# Side-chain swaps in a minibinder against an mRNA cap methyltransferase

The target was mRNA cap guanine-N(7) methyltransferase from Agaricomycetes incertae sedis.

Target sequence: MLQNVSNWLRPGGVFVGTVPNGAQLLDNLEALPSNASELSFGNSVYKIRFDQRSHRGVYGHRYWFFLKDAVDDVPEYIVHWDHFVSTAAEYGLHPKYMKEFHEVFADNQEHSDFGPLLERMRVVDANGESQMDEDQWEAANIYIAFALEKR

Starting binder: MERVIFYTFAAPDEIMENIKKELEKENVEVKFFFSKSKSKDNNKILKAFFKIQYLIYKLIKKFS

A model of the two together, with the target as the first chain:
């Protein structure tokens, strides 16, 4: 993926995305009871399911992701942000932005140019409340949003 | 001409095309990559993700 991104971008070009927050997912896994019959957590909107509580090595810790009406129990691998950034740098891609989903709004809802945009995008209402219900909001908050610039 | 790539978990419907049209008016080429093959239309989380990605892009360009 990162090679294809770097090959298509030009210097000054930007790679913007969202990925699940690997550190948060692993923290939630760690918090599960030691005698749990299933290594899963979530709510009515999303579910994360692991097959192993501990994984040796920094890569390849697999989980399955369910998101109502979008993703049906698809296998994914934990993204470790520090390793992702190090790998991206080998392709000339350098971080310009990284925040958890809820932090994007906390940082920008008071901004004169972007607060109204966030409301028009129907992410928050006029009172600053999310258009999503509590379960949808929790699901979105397992993600980080990022931007890398090609140099 | 500047280029931008947007990446998220699934291909949305209408919001993706609207973002592309707006940026093409600014002479920006746009590509979308997805980690999954398909989603249903009108997913609120996915729409929110594309909207914040567009916001982040604008922030970077305003302050660079």
């Amino acid at each position: 993926m990162l090679q294809n991104v770097s090959n298509w971008l030009r210097p000054g070009g930007v790679f913007v995305g969202t990925v699940p927050n690997g550190a948060q997912l692993l923290d939630n896994l760690e918090a599960l009871p030691s005698n749990a019959s299933e290594l899963s957590f979530g709510n009515s909107v999303y579910k994360i399911r692991f097959d192993q509580r501990s994984h040796r090595g920094v890569y390849g810790h697999r989980y399955w992701f369910f998101l109502k009406d979008a993703v049906d129990d698809v296998p994914e691998y934990i993204v470790h942000w520090d390793h992702f950034v190090s790998t991206a740098a080998e392709y000339g891609l350098h971080p310009k932005y990284m925040k958890e989903f809820h932090e994007v709004f906390a940082d920008n809802q008071e901004h004169s140019d972007f607060g109204p945009l966030l409301e028009r995008m129907r992410v928050v209402d006029a009172n600053g409340e999310s258009q999503m219900d509590e379960d949808q909001w929790e699901a979105a908050n397992i993600y980080i949003a990022f931007a890398l610039e090609k140099r | 001409m500047e280029r931008v790539i947007f990446y998220t978990f699934a291909a949305p419907d209408e919001i993706m095309e609207n973002i592309k049209k707006e940026l093409e008016k600014e002479n920006v080429e746009v590509k979308f990559f997805f980690s999954k093959s398909k989603s249903k239309d009108n997913n609120k989380i996915l729409k929110a993700f594309f909207k914040i990605q567009y916001l982040i892009y604008k922030l970077i360009k305003k302050f660079s």

All structures and effects described here were computed, not measured by experiment.

1. The first variant made V4Y and F49W in the starting binder, our initial reference. Strand residue V4 touched target V14, and F49, on the second helix, sat among target T18, F101, A140 and Y143. The new complex was predicted to be looser. Y4 added target V16, while W49 hydrogen-bonded to the target's A140 backbone but left T18. Tryptophan may have been too bulky there, although the swaps were not separated.

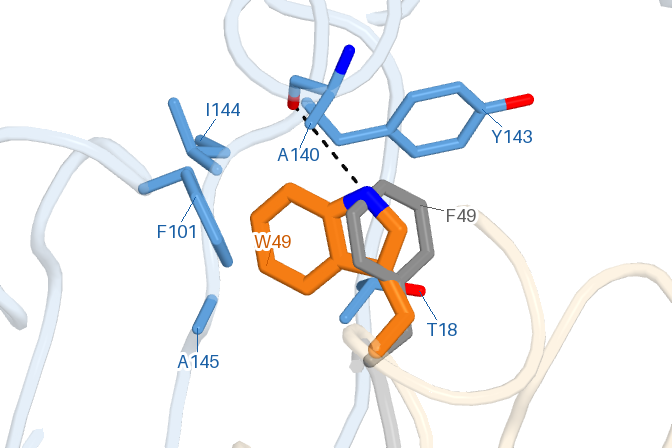
F49W beside target T18, F101, A140 and Y143, with the old side chain gray, the new one orange and target residues blue. These views use one predicted model apiece and draw its polar contacts as dashes; the text goes by what most predictions agree on, which may be fewer bonds.

2. Next came R3M and F9I. On the first strand, R3 lay against target W8, L9 and R10 and hydrogen-bonded to the W8 backbone; loop residue F9 touched target L67, V71 and Y143. Predicted binding dropped. M3 lost that hydrogen bond and the contact with target R10, and I9 kept only target Y143. Either loss could have outweighed the removal of a positive charge near target R10.

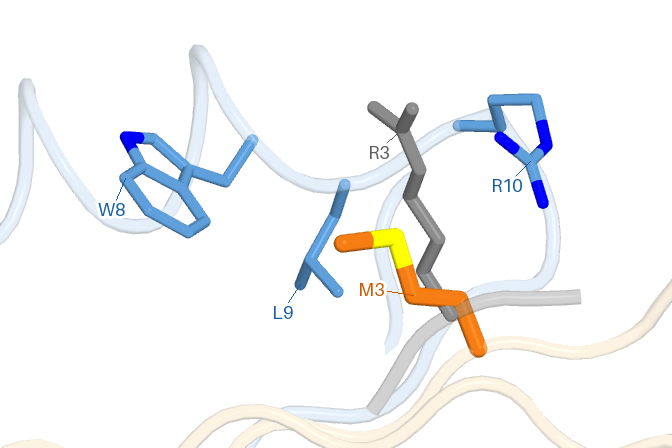
R3M beside target W8, L9 and R10.

3. K58N, I60L and K62S changed the end of the second helix. K58 grazed target F114, I60 touched target K96, and K62 met target F114 and formed a salt bridge with D113. In our screen, the swaps were predicted to leave binding about unchanged. L60 kept its partner, while N58 and S62 had no lasting contacts, suggesting that the salt bridge contributed little.

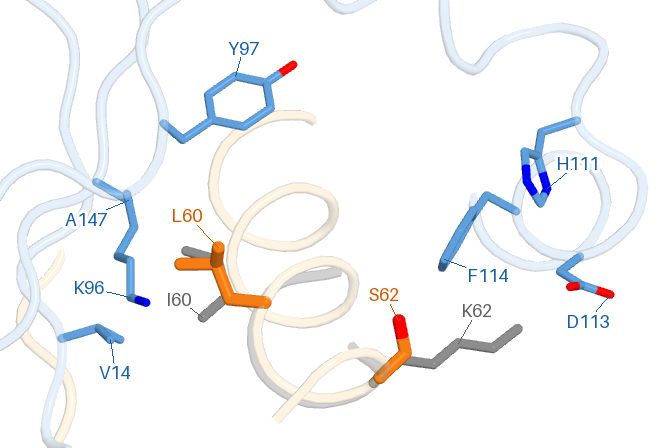
I60L and K62S near target K96, D113 and F114.

4. This variant combined I5Y, F9Y and Q53I. Strand residue I5 touched target V5, W8, L9 and F15; F9 met target L67, V71 and Y143; and helix residue Q53 lay over target V16, G17 and T18. The set roughly matched the reference in predicted binding. Y5 lost target L9 and I53 lost target T18, while Y9 traded target L67 for F65 and hydrogen-bonded to Y143. Keeping an aromatic ring probably preserved the role of position 9.

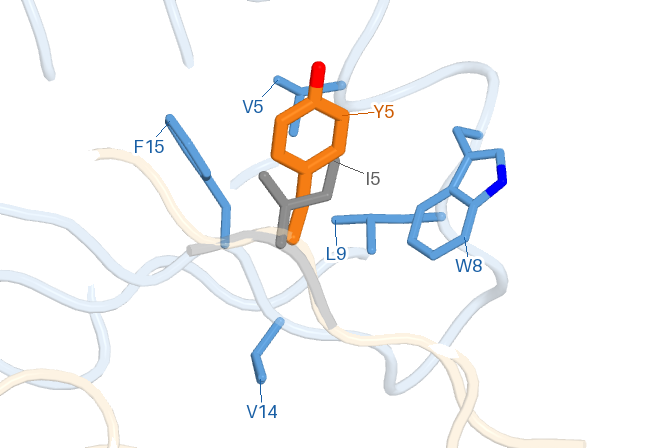
I5Y among target V5, W8, L9 and F15.

5. E2D and K44L altered two peripheral residues: E2 brushed target G12, and K44, on the second helix, brushed target Q131, M132 and Q136. Set against the reference, the variant had superior computed binding. Both new side chains still only skimmed the target, and binder I60 gained target V14. Leucine may suit the neighborhood of target M132 better than lysine, but the contacts did not clearly explain the gain. Both swaps were carried forward in the new reference.

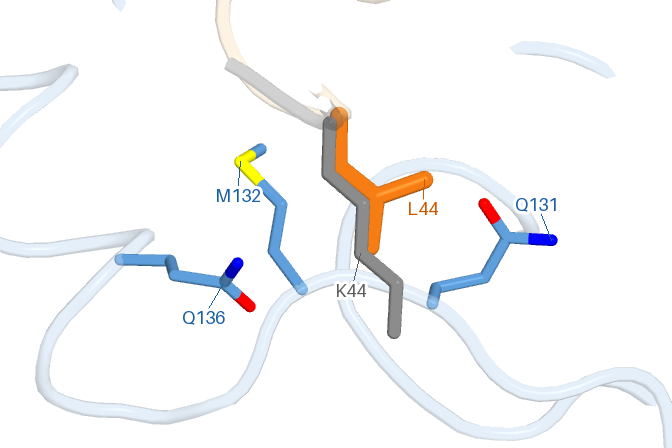
K44L near target Q131, M132 and Q136.

6. R3F, F49I and L55F came together. R3 hydrogen-bonded to the target's W8 backbone, F49 occupied the site around target A140, and helix residue L55 touched target N108, F114 and L118. The modelled complex was far looser than with the reference. F3 lacked that hydrogen bond, I49 lost target A140, and F55 exchanged target L118 for H111. Salt bridges from binder E29 to target R10 and binder K36 to target E76 also vanished, so several losses probably added up.

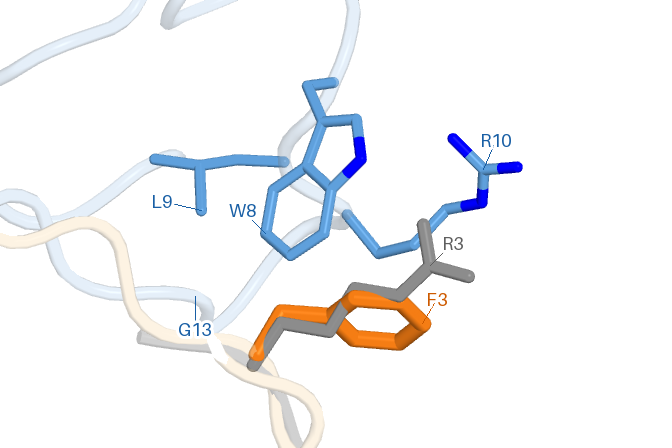
R3F beside target W8, L9 and R10.

7. F49L was paired with Y57I. F49 touched target T18, F101, A140 and Y143, and Y57, further along the helix, touched target V14. Predicted binding stayed about level. L49 gave up only target A140, while I57 added target V16. A ring at position 49 thus seemed dispensable, at least alongside I57, and losing target A140 was unlikely to explain the previous variant alone.

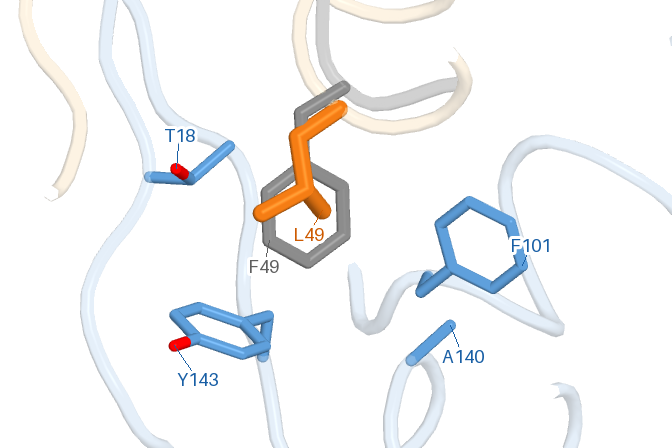
F49L among target T18, F101, A140 and Y143.

8. The next swaps were L44H and F49W. L44 skimmed target Q131, M132 and Q136, while F49 nestled among target T18, F101, A140 and Y143. The pair was predicted to weaken binding greatly. H44 grazed only target Q136, W49 lost target F101 and A140, and binder T8 lost its hydrogen bond to target T18. This again suggested a poor fit for tryptophan, though histidine may have shared the blame.

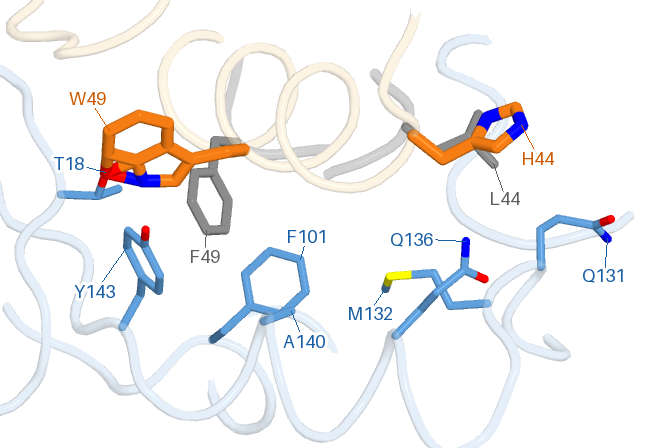
F49W and L44H with target T18, F101, Q136, A140 and Y143.

9. R3H and F49Y replaced the arginine bonded to the target's W8 backbone and the ring beside target F101 and A140. In predicted binding, this set underperformed the reference. H3 hydrogen-bonded to target R10 instead of W8, and Y49 kept the old contacts while bonding to the target's A140 backbone. New hydrogen bonds need not help, perhaps because polar groups must shed water to form them.

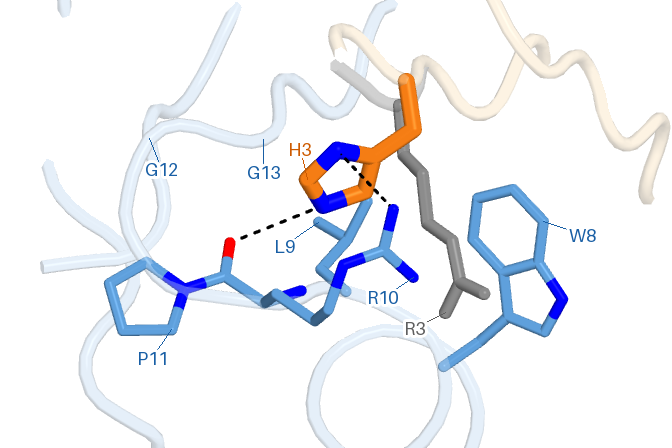
R3H beside target W8, L9, R10 and G13.

10. This variant carried N18E, S39A and L59Q. In the reference, first-helix N18 and loop residue S39 had no stable target contact, and L59 grazed target N108. Computed binding was essentially indistinguishable from the reference's. E18 stayed clear, A39 touched target A70, and Q59 met target F114 and hydrogen-bonded to N108. These additions were possibly too peripheral to matter.

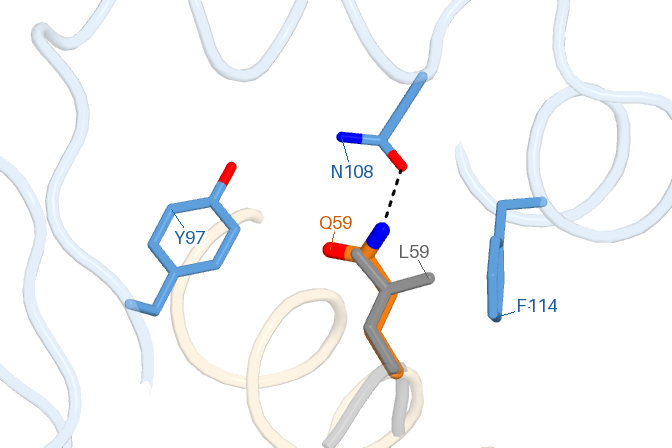
L59Q near target Y97, N108 and F114.

11. N18E returned with Q53M and I56V. N18 had no regular partner, Q53 covered target V16, G17 and T18, and I56, a helical turn later, touched target V16 and Y97. The complex was predicted to be about as tight as with the reference. M53 and V56 kept the same partners, and E18 found none. Either each swap was neutral or opposing effects cancelled.

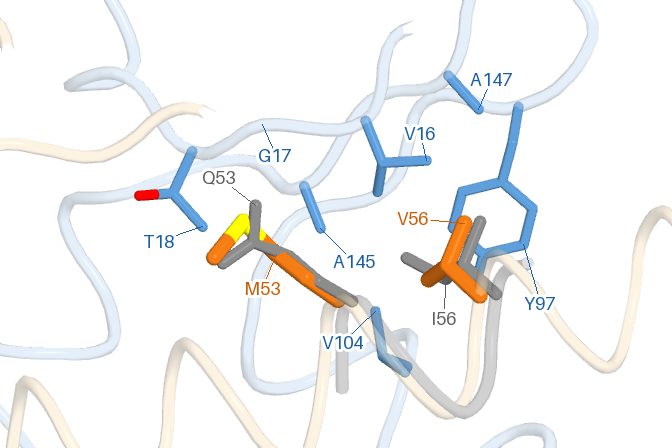
I56V and Q53M against target V16, G17, T18 and Y97.

12. Q53M was then combined with E14P and I60V. Q53 lay along target V16 to T18, first-helix E14 made no persistent contact, and I60 touched target V14 and K96. Predicted binding rose, and all three swaps entered the reference. Their contacts were unchanged, but binder I56 now reached target A145. Methionine may suit the surface around target V16 better than polar glutamine, and proline may steady the start of the first helix, but no swap could be credited alone.

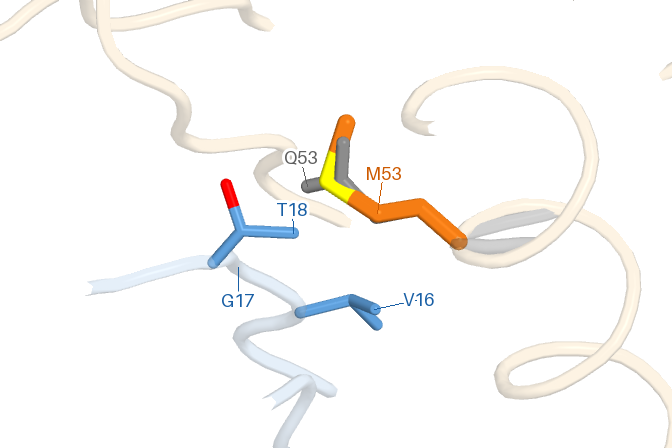
Q53M over target V16, G17 and T18.

13. F9Q and L59Y were made in this new reference, where F9 touched target L67, A70 and Y143, and L59 touched target F114. The resulting complex was expected to be looser. Q9 moved to target V19, P20 and E76 and formed a backbone hydrogen bond with T18, while Y59 added target Y97. Removing the ring from its hydrophobic patch probably cost more than these contacts returned.

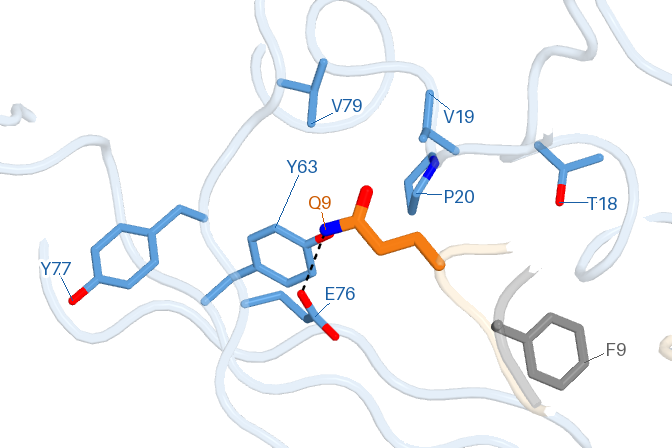
F9Q near target T18, V19, P20 and E76.

14. K51F and L55F placed two rings on the second helix. K51 had touched target M121 and R122, and L55 had touched target N108, F114 and L118. Modelled binding held roughly steady. F51 spread across target F105, F114, L117, L118, M121 and V123, and F55 traded target L118 for H111 and L117. However, binder I56, L59 and V60 lost target A145, F114 and V14, respectively, so poorer packing further along the helix may have offset the gains.

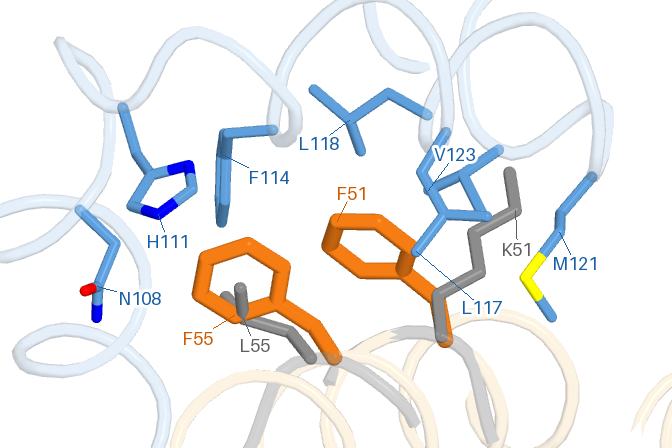
K51F and L55F among target N108, H111, F114, L117, L118 and M121.

15. N18E, K51F and I56V followed. N18 lacked a firm contact, K51 met target M121 and R122, and I56 touched target V16, Y97, V104 and A145. Our screen predicted weaker binding. E18 formed a salt bridge with target R120 and F51 met target L117, L118 and M121, but V56 lost target V104 and A145. The shorter valine was a plausible cause; in variant 11, Q53M might have masked its cost.

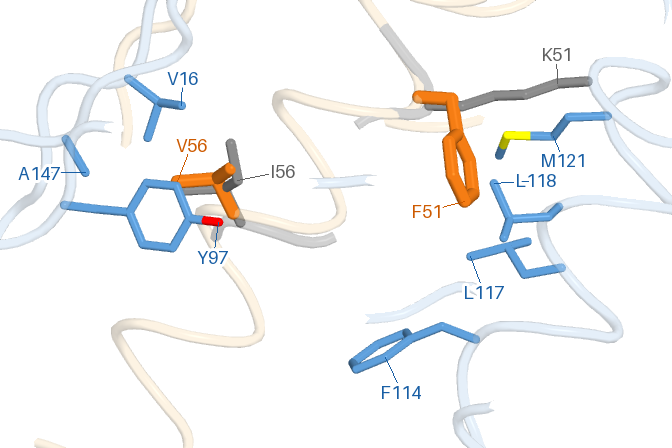
I56V and K51F with target V16, Y97, L117, L118 and M121.

16. A11S, N18E and S37N changed two loop residues and one helix residue, none in regular contact with the target. Compared with the reference, predicted binding was much the same. Only N37 gained a partner, target V71, while binder K36 lost target V71 and V74. The loop appeared to redistribute its contacts without net benefit.

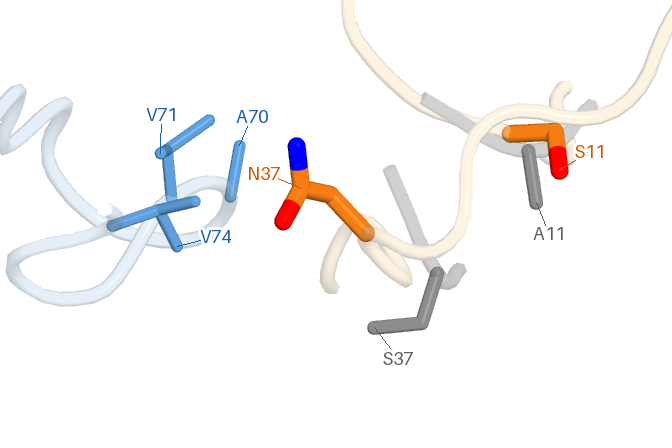
S37N and A11S with target A70, V71 and V74.

17. This variant combined R3L, I45F and Y57F. R3 bonded to the target's W8 backbone, helix residue I45 touched target Q136 and A140, and Y57 touched target V14. The set fell far short of the reference in computed binding. F45 added target V45, L67, M132 and A139, and F57 kept its partner. L3 lost the bond to target W8, and binder E29 lost its contact with target W8 and its salt bridge to R10. Disruption around position 3 may have dominated, though crowding by F45 was also possible.

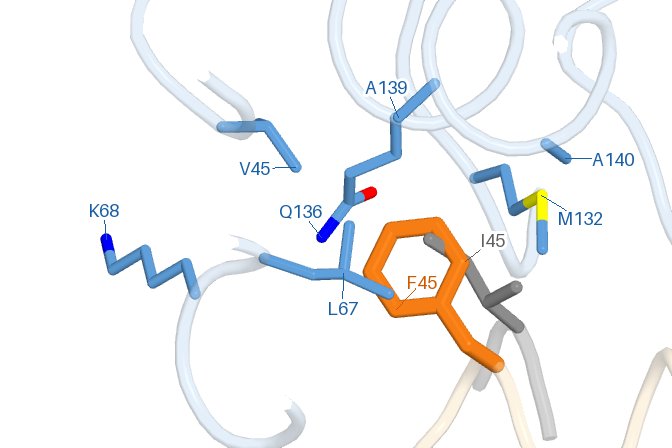
I45F among target V45, L67, M132, Q136, A139 and A140.

18. F9E was paired with the reversal V60I. F9 rested on target L67, A70 and Y143, and V60 on target V14 and K96. Predicted binding was inferior to the reference's. I60 added target A147, while E9 shifted to target T18, V19 and P20, close to the negatively charged E76. Lost ring packing and charge repulsion were likely causes, although the reversal could have contributed.

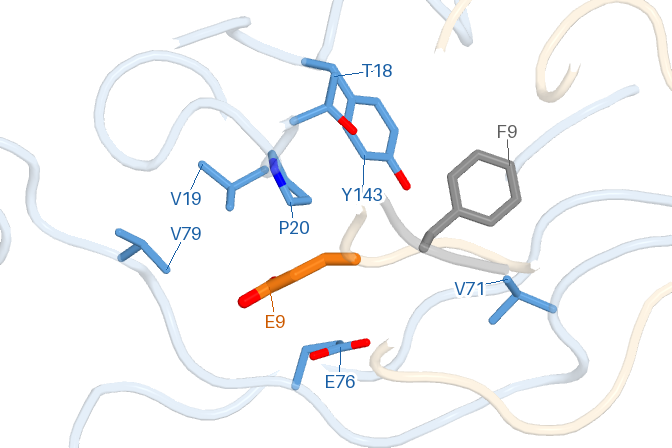
F9E near target T18, V19, P20, E76 and Y143.

19. R3K, F6L and F49M kept each position's broad chemistry. R3 touched target W8, L9 and R10; strand residue F6 touched target V16; and F49 met target T18, F101, A140 and Y143. The complex was predicted to be looser than with the reference. L6 and M49 retained their partners. K3 kept the hydrogen bond to target W8 but lost L9, and binder E29 lost its salt bridge to target R10. Side-chain shape may therefore have mattered beyond charge and hydrophobicity.

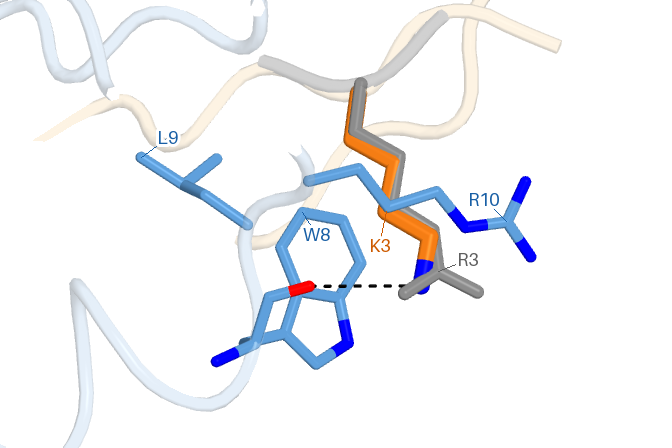
R3K beside target W8, L9 and R10.

The best design overall was variant 12, which carried E2D, E14P, K44L, Q53M and I60V. It had a confidently modelled interface and was predicted to bind better than the starting binder.

Final binder: MDRVIFYTFAAPDPIMENIKKELEKENVEVKFFFSKSKSKDNNLILKAFFKIMYLIYKLVKKFS

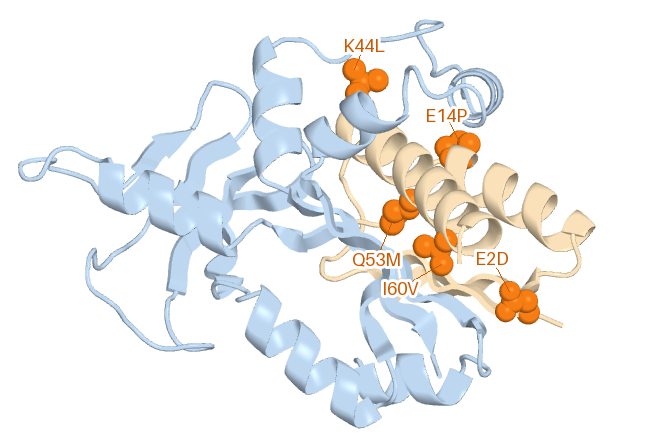
The final complex, with the target pale blue, the binder pale orange and side chains that differ from the start as orange spheres.

For this target, the predictions favored a binder whose first strand paired, through the backbones of R3, I5 and Y7, with target V14, V16 and T18, while its second helix laid hydrophobic side chains across target V16, F101, F114 and Y143. They favored arginine at binder position 3, an aromatic ring at 9, phenylalanine or perhaps leucine at 49, and isoleucine over valine at 56. Binder D2 with L44, and P14 with M53 and V60, were favored as groups.

The predictions argued against replacing binder R3, putting a nonaromatic residue at 9, or enlarging 49 to tryptophan, although each of these lessons was inferred from combined swaps. Extra peripheral contacts and larger rings did not reliably improve predicted binding, particularly when existing packing was lost.